# Fitting a minibinder to an acidic face of a CdiI immunity protein

The site on this Streptomyces CdiI immunity protein domain-containing protein posed a problem of mixed chemistry. Its helices and loops set aromatic and aliphatic side chains among many carboxylates, so a binder had to cover nonpolar surface while accommodating charges that are costly to strip of water.

Target sequence: MREQIISAVQALSDPDHQRRVWIERQYPHPGYFDDLTMNIHILYDDTAVLDDPSAAIGTTLRDASEARTIQCLADRLDEILDALEPEADEAAYLGHPLWPGVVEAAAQAHAALTR

Starting binder, a helical miniprotein of 94 residues: SEAAEANEAAIRALELLEEQGDELRERMAELLAEARGHSPDDSSPAETLAVFARLASGFEEFKAFEGSRGREFSPEAARNIRRFLMEYYRLKRQ

Computed backbone of the complex, before any changes:
């Protein structure tokens, strides 16, 4: 589970990956797939770490510092999900003024998780 | 309601994917039957989220299976999958 969280926050923190893979569908090798909702699904469902980050301390998260970075990411995701229509595509997310805040929160979470 | 609209998007996406049907046809038909049998307006929030969690997991599996093989969903199917997933994540946060 922790490795899945690290992978998802890494993808959300990397605008170049997002453009190349999610928009242009340039996959690094056969059998590879990634997109926006796959990473959101990891964080909300597979690991559930975005539901209550503080409740994950002692299992998938090491401490309150990690939980705060994950909570910040959850807050930034909630804001952009509220701002866009459900049918909005990945390009609409990546071009939205709120998206840089998501990228930065994901980068902070990735740094905390990989210390 | 937003939940009812999300459930209808899931139904439409599954109908389109079932038409493309192949290795995952039986799995798609099972999820379609569940979505058609579900009325979010007559369900508790917990029941709705449980159904939606199974649908979301199915759609992510279908995307990974098809995408890893270089196959694409139709534009209409992709829109309905996206509408369902994004609305599900909004509802999950409430």
């Amino acid at each position: 589970m922790r490795e899945q969280i690290i992978s998802a926050v890494q993808a959300l923190s990397d605008p170049d990956h997002q453009r190349r893979v999610w928009i242009e569908r340039q996959y690094p090798h056969p059998g590879y797939f990634d997109d926006l909702t796959m990473n959101i699904h990891i964080l909300y469902d597979d690991t559930a770490v975005l539901d209550d980050p503080s409740a994950a301390i002692g299992t998938t998260l090491r401490d309150a510092s990690e939980a705060r970075t994950i909570q910040c990411l959850a807050d930034r995701l909630d804001e952009i999900l509220d701002a866009l229509e459900p049918e909005a595509d990945e390009a609409a997310y990546l071009g939205h003024p709120l998206w840089p805040g998501v990228v930065e929160a994901a980068a902070q979470a990735h740094a905390a998780l990989t210390r | 309601s937003e939940a009812a609209e999300a459930n209808e998007a899931a139904i439409r996406a599954l109908e389109l994917l079932e038409e493309q049907g192949d290795e995952l046809r039986e799995r798609m038909a099972e999820l379609l039957a569940e979505a058609r049998g579900h009325s979010p307006d007559d369900s508790s929030p917990a029941e709705t989220l449980a159904v939606f969690a199974r649908l979301a997991s199915g759609f992510e599996e279908f995307k990974a299976f098809e995408g890893s093989r270089g196959r694409e969903f139709s534009p209409e199917a992709a829109r309905n999958i996206r509408r369902f997933l994004m609305e599900y994540y909004r509802l999950k946060r409430q």

All structures and binding outcomes here were computed, and none was measured. Each mutant was made from, and compared with, the parent sequence, meaning the best design up to that point. Substitutions always refer to the binder.

## 1. Y89R, R90A, K92R and R93N

All four substitutions fell in binder helix 4. Tyr89 lay against the target's Ile40, His41 and Tyr44, and Arg90 hydrogen-bonded to the target backbone at Leu81 and Leu84. Lys92 formed salt bridges with target Asp45 and Asp51, as Arg93 did with target Asp78.

Predicted affinity was far lower, and the mutant could not be placed reliably on the target. Removing an aromatic ring together with several polar contacts probably undermined this end of the interface.

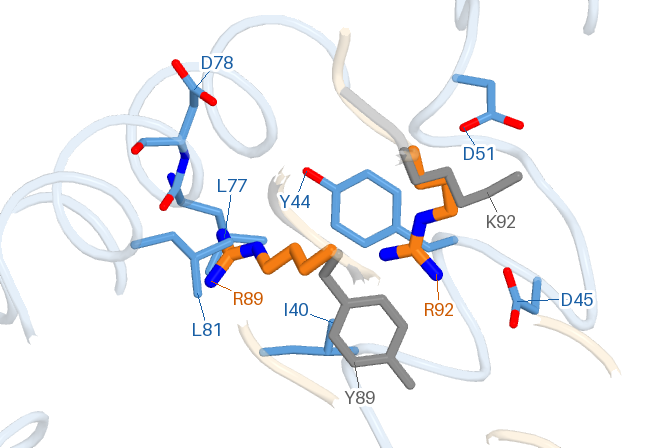
Y89R and K92R overlaid on the parent's pose near target Ile40, Tyr44, Asp45 and Asp51, with old side chains gray, new ones orange and target residues blue. Each close-up shows one of several predicted models, with close polar atoms joined by dashes; the text goes by what most predictions agree on, which may be fewer bonds.

## 2. D42E, A53G, F65Y and E87L

The binder's Asp42, in a loop, and Phe65, in helix 3, had no lasting target contact. Its Ala53 grazed target Asp45, and its Glu87 grazed target Pro86.

The predicted effect was positive, and this mutant became the parent sequence. Only Leu87 gained a contact, settling against target Pro86. Trading a carboxylate beside an acidic loop for a side chain suited to the proline ring plausibly helped, although E87L was not tested alone.

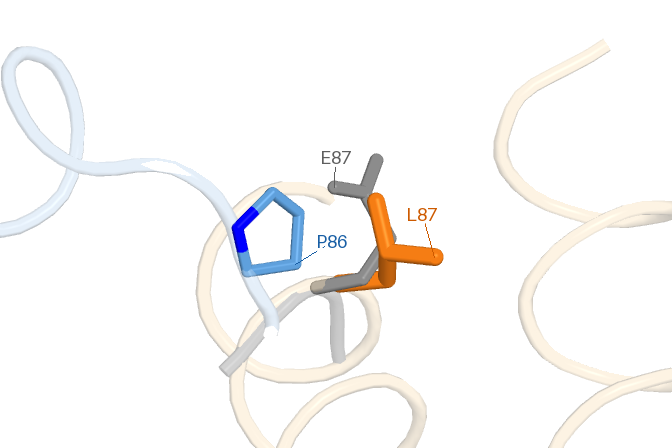
E87L beside target Pro86.

## 3. A56S, A64K, M86F and R90V

Binder Met86 nestled among the target's Leu81, Pro86 and Tyr93. The others made only glancing contact: Ala56 with target His41 and Asp45, Ala64 with target Phe33, and Arg90, in this parent, with the region around target Leu84.

Predicted affinity came out lower. Ser56 hydrogen-bonded to target His41, Lys64 reached target Met38 and Phe86 added target Thr37, while Val90 lost touch. A rigid ring may have fitted less well than flexible methionine, but the contacts did not identify a cause.

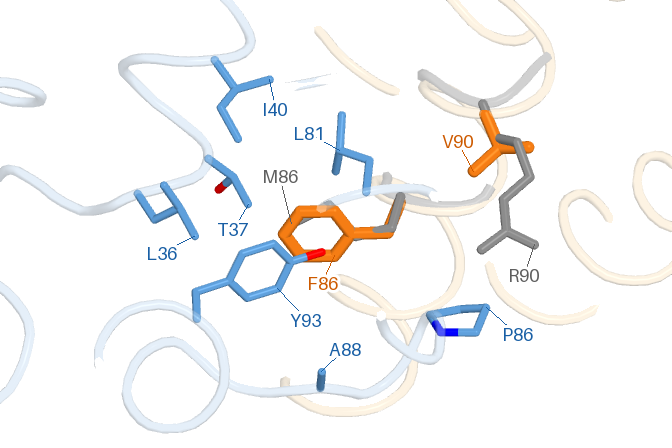
M86F and R90V with target Thr37, Leu81, Pro86 and Tyr93.

## 4. A29S

Ala29 sat in binder helix 2, out of contact with the target. Predicted affinity was essentially unchanged, and the parent sequence was kept. Serine made no contact either, so its hydroxyl apparently had little bearing on the interface.

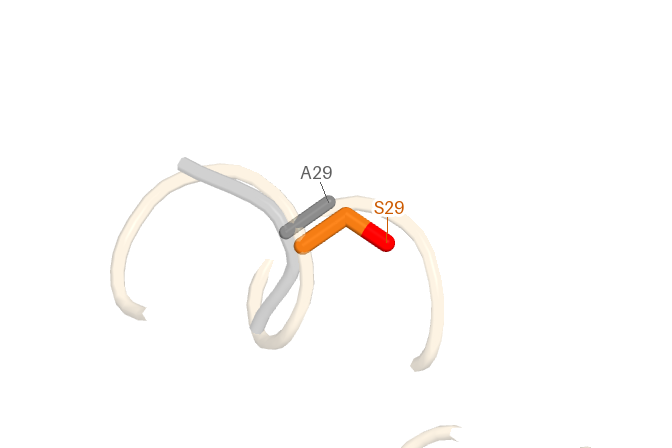
A29S, with no target residue near enough to draw.

## 5. R82Y

From helix 4, binder Arg82 hydrogen-bonded to the backbone of target Glu87 and lay along that residue and target Asp89.

The substitution had a negative predicted effect. Tyrosine turned to target Thr37 and Glu90, hydrogen-bonding to the latter. Meanwhile binder Arg83 lost its packing with target Pro86, and binder Met86 with target Leu81. A long cation probably suited this acidic loop better than a neutral ring did.

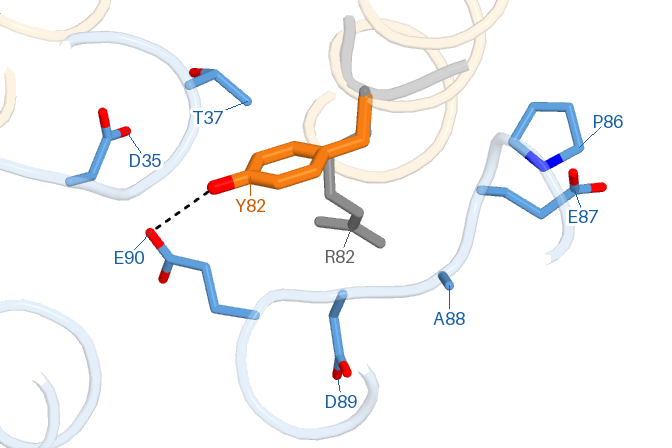
R82Y among target Thr37, Glu87, Asp89 and Glu90.

## 6. E60H, A64S, G67A and M86N

In binder helix 3, Glu60 touched target Thr37 and His41 and hydrogen-bonded to the threonine, but sat near the like charge of target Asp35. Ala64 and Gly67 skimmed the target loop around Phe33, while Met86 occupied its nonpolar patch.

This mutant had lower predicted affinity. His60 added target Met38 but lacked the hydrogen bond, and Ala67 met target Phe33. Asn86 bonded to the backbone of target Pro86 while giving up target Leu81 and Tyr93. That lost hydrophobic packing was one likely cost.

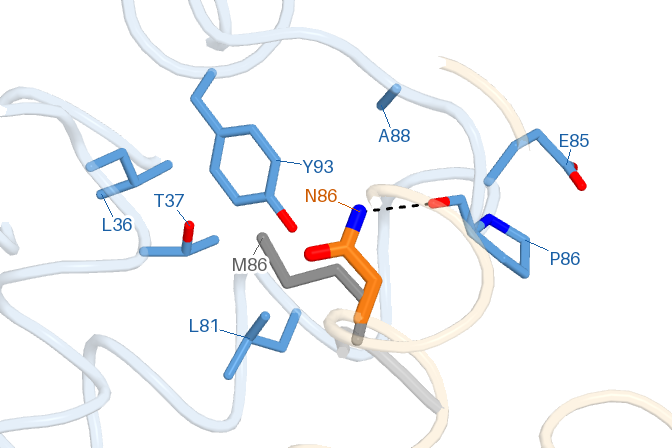
M86N with target Leu81, Pro86 and Tyr93.

## 7. G67S, S68R, R83G and Y89W

Binder Gly67 skimmed the target's aromatic loop, and Ser68 rested on target Gly31. Arg83 covered target Pro86 and paired with target Glu87. Tyr89 lay across target Ile40, His41 and Tyr44, hydrogen-bonding to the histidine.

Together the substitutions had a negative predicted effect. Trp89 kept the ring contacts and hydrogen-bonded to target Asp45 instead, and Ser67 met target Phe33. However, Arg68 found no stable partner, Gly83 could form no salt bridge, and binder Glu60 left target Thr37. These losses may have outweighed the gains.

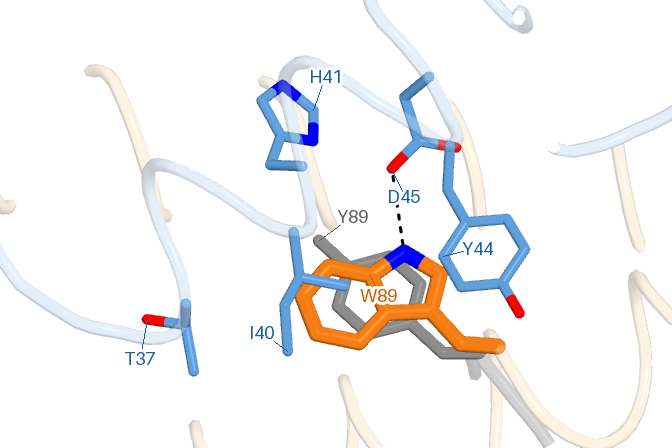
Y89W against target Ile40, His41, Tyr44 and Asp45.

## 8. A64G, L87R, R90A and R93V

Binder Arg93 stretched over target Tyr44 and Leu81 and formed salt bridges with target Asp78 and Asp82. Leu87 covered target Pro86, while Ala64 and Arg90 made only light contact.

Predicted affinity was much lower. Val93 preserved the packing but not the salt bridges, and Gly64 and Ala90 touched little or nothing. Arg87 gained a salt bridge to target Glu87. The loss of charge pairing at the end of helix 4 was a reasonable suspect, though it was not isolated.

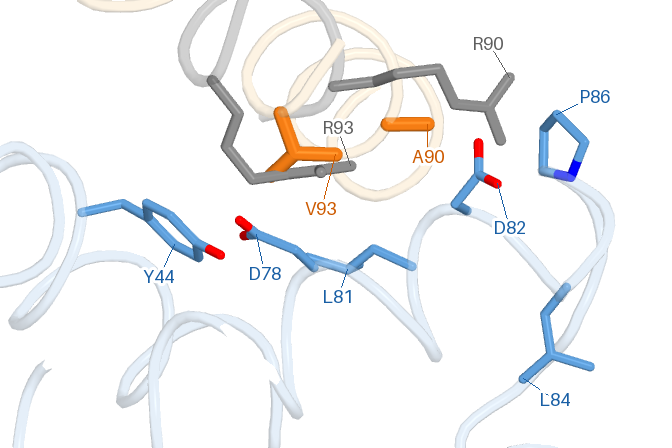
R93V and R90A facing target Tyr44, Asp78, Leu81 and Asp82.

## 9. E60D, R82Q, L87F and R90M

In the parent sequence, Glu60 bonded to target Thr37, Arg82 held the target's acidic loop, Leu87 lay on target Pro86, and Arg90 brushed the surface nearby.

The predicted effect was strongly negative. Asp60 lost target Thr37 and approached another carboxylate, target Asp46. Gln82 bonded to the backbone of target Ala88 but lacked the arginine's packing and charge. Phe87 still covered the proline and Met90 remained marginal, so poorer electrostatics at binder positions 60 and 82 seemed the likelier explanation.

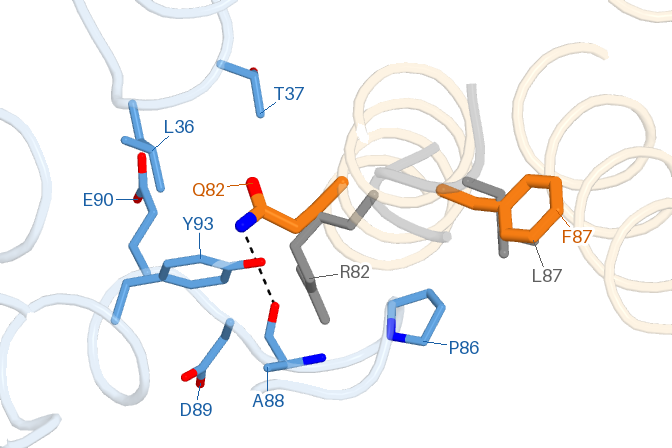
R82Q and L87F near target Pro86, Ala88 and Asp89.

## 10. H38F, E42D, E60N and S68G

The binder's loop residues His38 and Glu42 stood clear of the target. Its Glu60 contacted target Thr37 and His41, and its Ser68 touched target Gly31.

The predicted effect was about neutral, and the parent sequence stayed. Asn60 lay against target Met38 and His41, hydrogen-bonding to the histidine, and Gly68 made a main-chain hydrogen bond with target Gly31. Relief of charge repulsion may have been offset by lost contacts, including that between binder Arg93 and target Leu81.

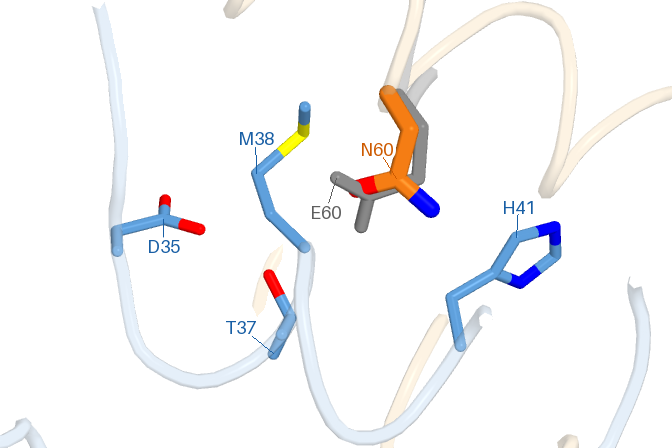
E60N with target Asp35, Thr37, Met38 and His41.

## 11. E60L, G67L, R82F and M86S

Binder Glu60 sat on target Thr37 and His41, with Gly67 at the edge of the aromatic loop. Arg82 held the backbone of target Glu87, and Met86 contacted target Leu81, Pro86 and Tyr93.

Far lower predicted affinity followed. Leu60 kept the packing, Leu67 reached target Arg25 and Phe33, and Phe82 spread over a patch including target Leu36 and Tyr93. Yet Ser86 scarcely reached the target. The added nonpolar contact apparently could not replace the methionine's fit and the arginine's polar grip.

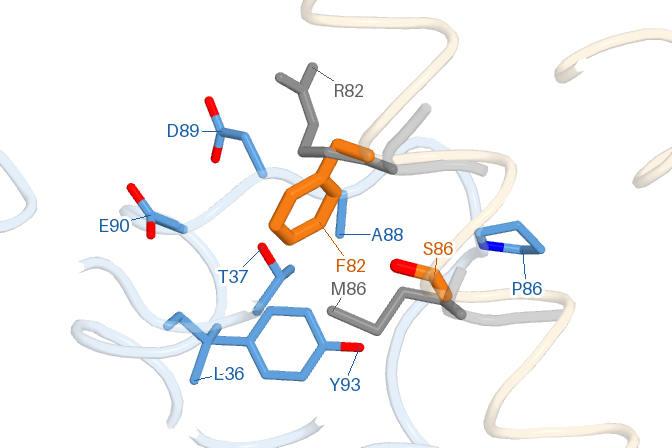
R82F and M86S with target Leu36, Pro86, Asp89 and Tyr93.

## 12. E60D

This substitution shortened binder Glu60, which bonded to target Thr37 and touched target His41, by one methylene.

Predicted affinity was lower. Asp60 left the threonine, contacting target Met38 and hydrogen-bonding to target His41. It presumably kept the drawback of a negative charge on an acidic surface while offering less reach and less nonpolar area.

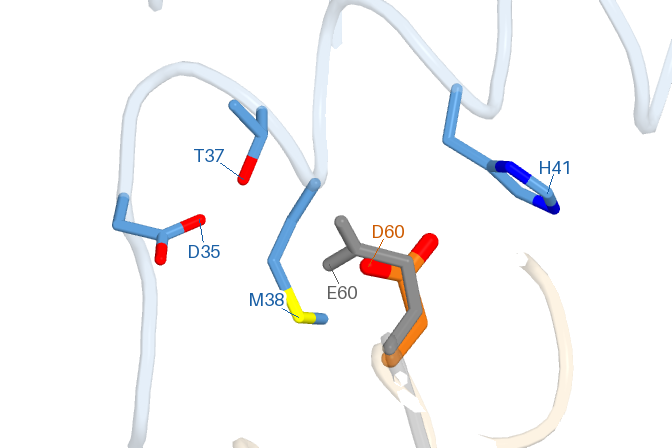
E60D beside target Asp35, Thr37, Met38 and His41.

## 13. K63M

Lys63, in binder helix 3, leaned on target Phe33, formed a salt bridge with target Asp35 and hydrogen-bonded to target Thr37.

This single substitution had a strongly negative predicted effect. Methionine retained the contact with the ring but made neither polar interaction. Because it resembles lysine's aliphatic stem, the comparison pointed quite cleanly to the ammonium group as the important part.

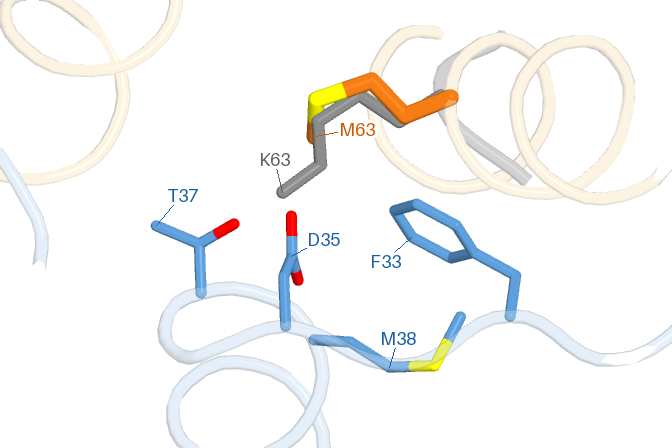
K63M with target Phe33, Asp35 and Thr37.

## 14. K63A, R79K, K92S and R93V

Binder Lys63 paired with target Asp35, Lys92 with target Asp51, and Arg93 with target Asp78 and Asp82. Binder Arg79 only brushed target Glu87.

Predicted affinity was far lower than the parent's. All those salt bridges disappeared, although Ala63 still touched target Phe33, Val93 touched target Tyr44, and Lys79 moved against target Glu87. Since losing Lys63 alone had been so costly, the shares of positions 92 and 93 could not be judged.

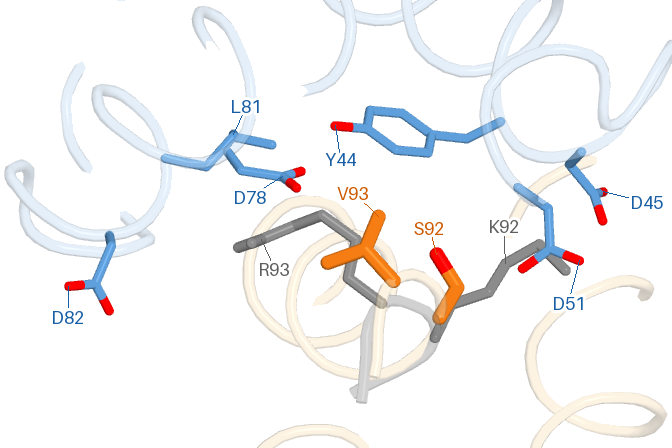
R93V and K92S opposite target Tyr44, Asp51, Asp78 and Asp82.

## 15. S57G, E60D, S68T and L85V

Binder Ser57 grazed target His41, Glu60 and Leu85 both contacted target Thr37, and Ser68 rested on target Gly31.

The predicted effect was large and negative. Gly57, Thr68 and Val85 kept their predecessors' partners. Asp60 lay near target Asp46 and hydrogen-bonded to target His41, which lost its bond to binder Tyr89. E60D alone had cost less, so the others probably contributed, perhaps because glycine and beta-branched residues favor helices poorly.

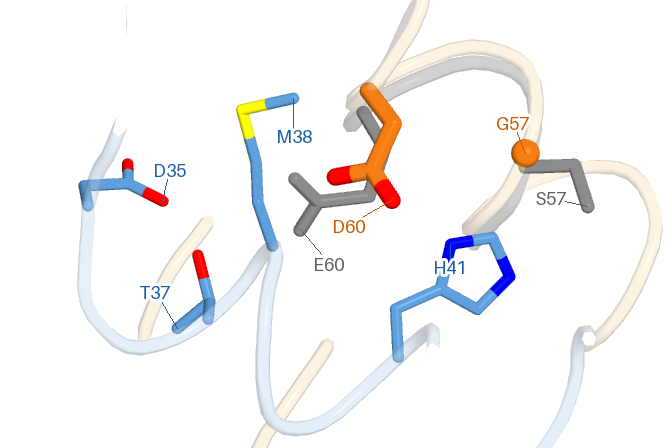
E60D and S57G near target Thr37, Met38 and His41.

## 16. A56N

Binder Ala56 presented a methyl group from helix 3, just within reach of target His41 and Asp45.

With asparagine there, predicted affinity was lower. The amide hydrogen-bonded to both target residues, but binder Tyr89 lost its packing and its hydrogen bond with the histidine. The new bonds seemed to come at the expense of a better existing interaction.

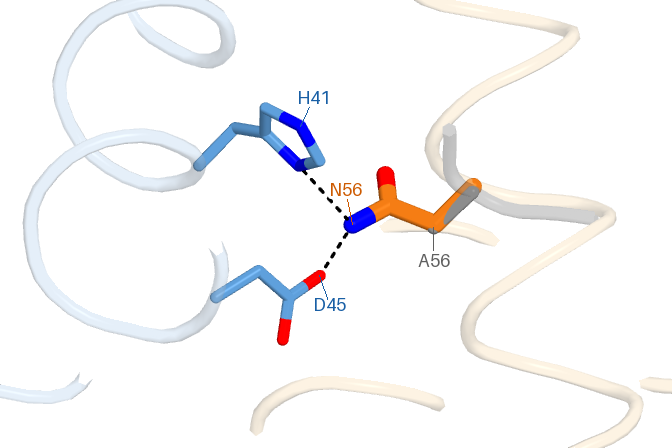
A56N next to target His41 and Asp45.

## 17. E60I

Binder Glu60 hydrogen-bonded to target Thr37 and lay against target His41, with its carboxylate close to target Asp35.

Predicted affinity was higher, and the mutant became the parent sequence. Ile60 fitted against target Met38 and His41. Binder Met86 gained target Ile40 and Arg90 bonded to the backbone of target Leu81, although Lys92 lost target Tyr44 and Asp51, and Lys63 slipped from target Phe33.

Exchanging a repelled charge for nonpolar packing probably outweighed the lost hydrogen bond. Histidine, asparagine and leucine had also removed that charge, but alongside other substitutions that could have masked a benefit.

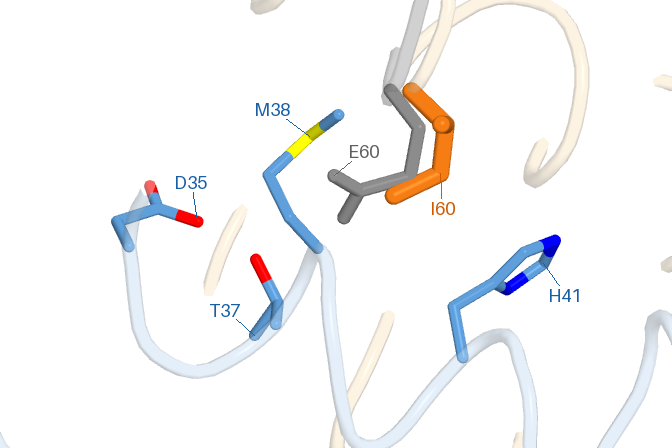
E60I with target Asp35, Thr37, Met38 and His41.

## 18. E18V, M28A, F52Y and R71E

Binder Glu18, Met28 and Phe52 lay in helices 1, 2 and 3, respectively, and Arg71 in a loop. None engaged the target consistently.

The predicted effect was positive, and all four substitutions were carried forward. The new residues made no stable target contact either, so the contacts did not explain the gain.

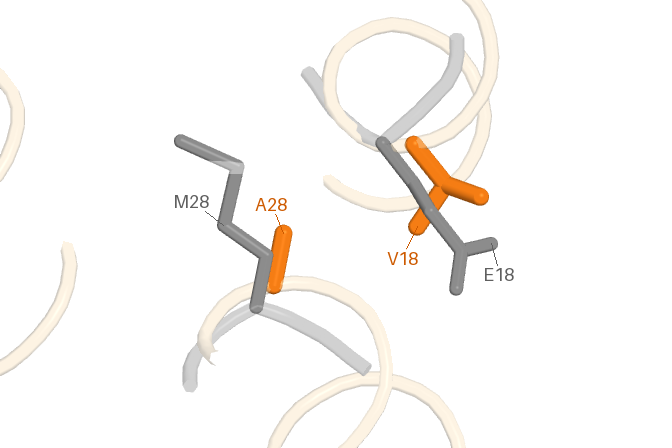
E18V and M28A, with no target residue near enough to draw.

## The resulting design and what the predictions favored

Mutant 18 was the best design overall, with far higher predicted affinity than the start and a confidently modelled interface. It carried E18V, M28A, D42E, F52Y, A53G, E60I, F65Y, R71E and E87L.

Final sequence: SEAAEANEAAIRALELLVEQGDELRERAAELLAEARGHSPDESSPAETLAVYGRLASGFIEFKAYEGSRGEEFSPEAARNIRRFLMLYYRLKRQ

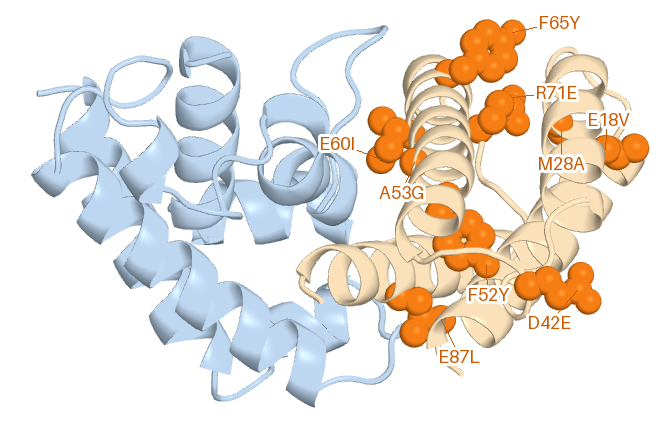
The whole final complex, with the target pale blue, the binder pale orange and side chains that differ from the start as orange spheres.

The predictions favored a nonpolar center flanked by cations, presented by binder helices 3 and 4. Single substitutions gave the firmest evidence. They supported lysine at 63 for target Asp35 and Thr37, arginine at 82 for the acidic loop, isoleucine at 60 for target Met38 and His41, and a small alanine at 56 that left binder Tyr89 undisturbed.

Combined substitutions gave more tentative support to methionine at 86 in the patch around target Leu81 and Tyr93, leucine at 87 over target Pro86, and tyrosine at 89 across target Ile40, His41 and Tyr44. They likewise favored arginines at 83, facing target Glu87, and at 93, facing target Asp78 and Asp82.

The changes to avoid, on these predictions, were a carboxylate at binder position 60, a short polar residue at 86, and removal of the cations at 63, 82 and probably 93. An extra hydrogen bond or a larger ring was generally not favored when it displaced these contacts.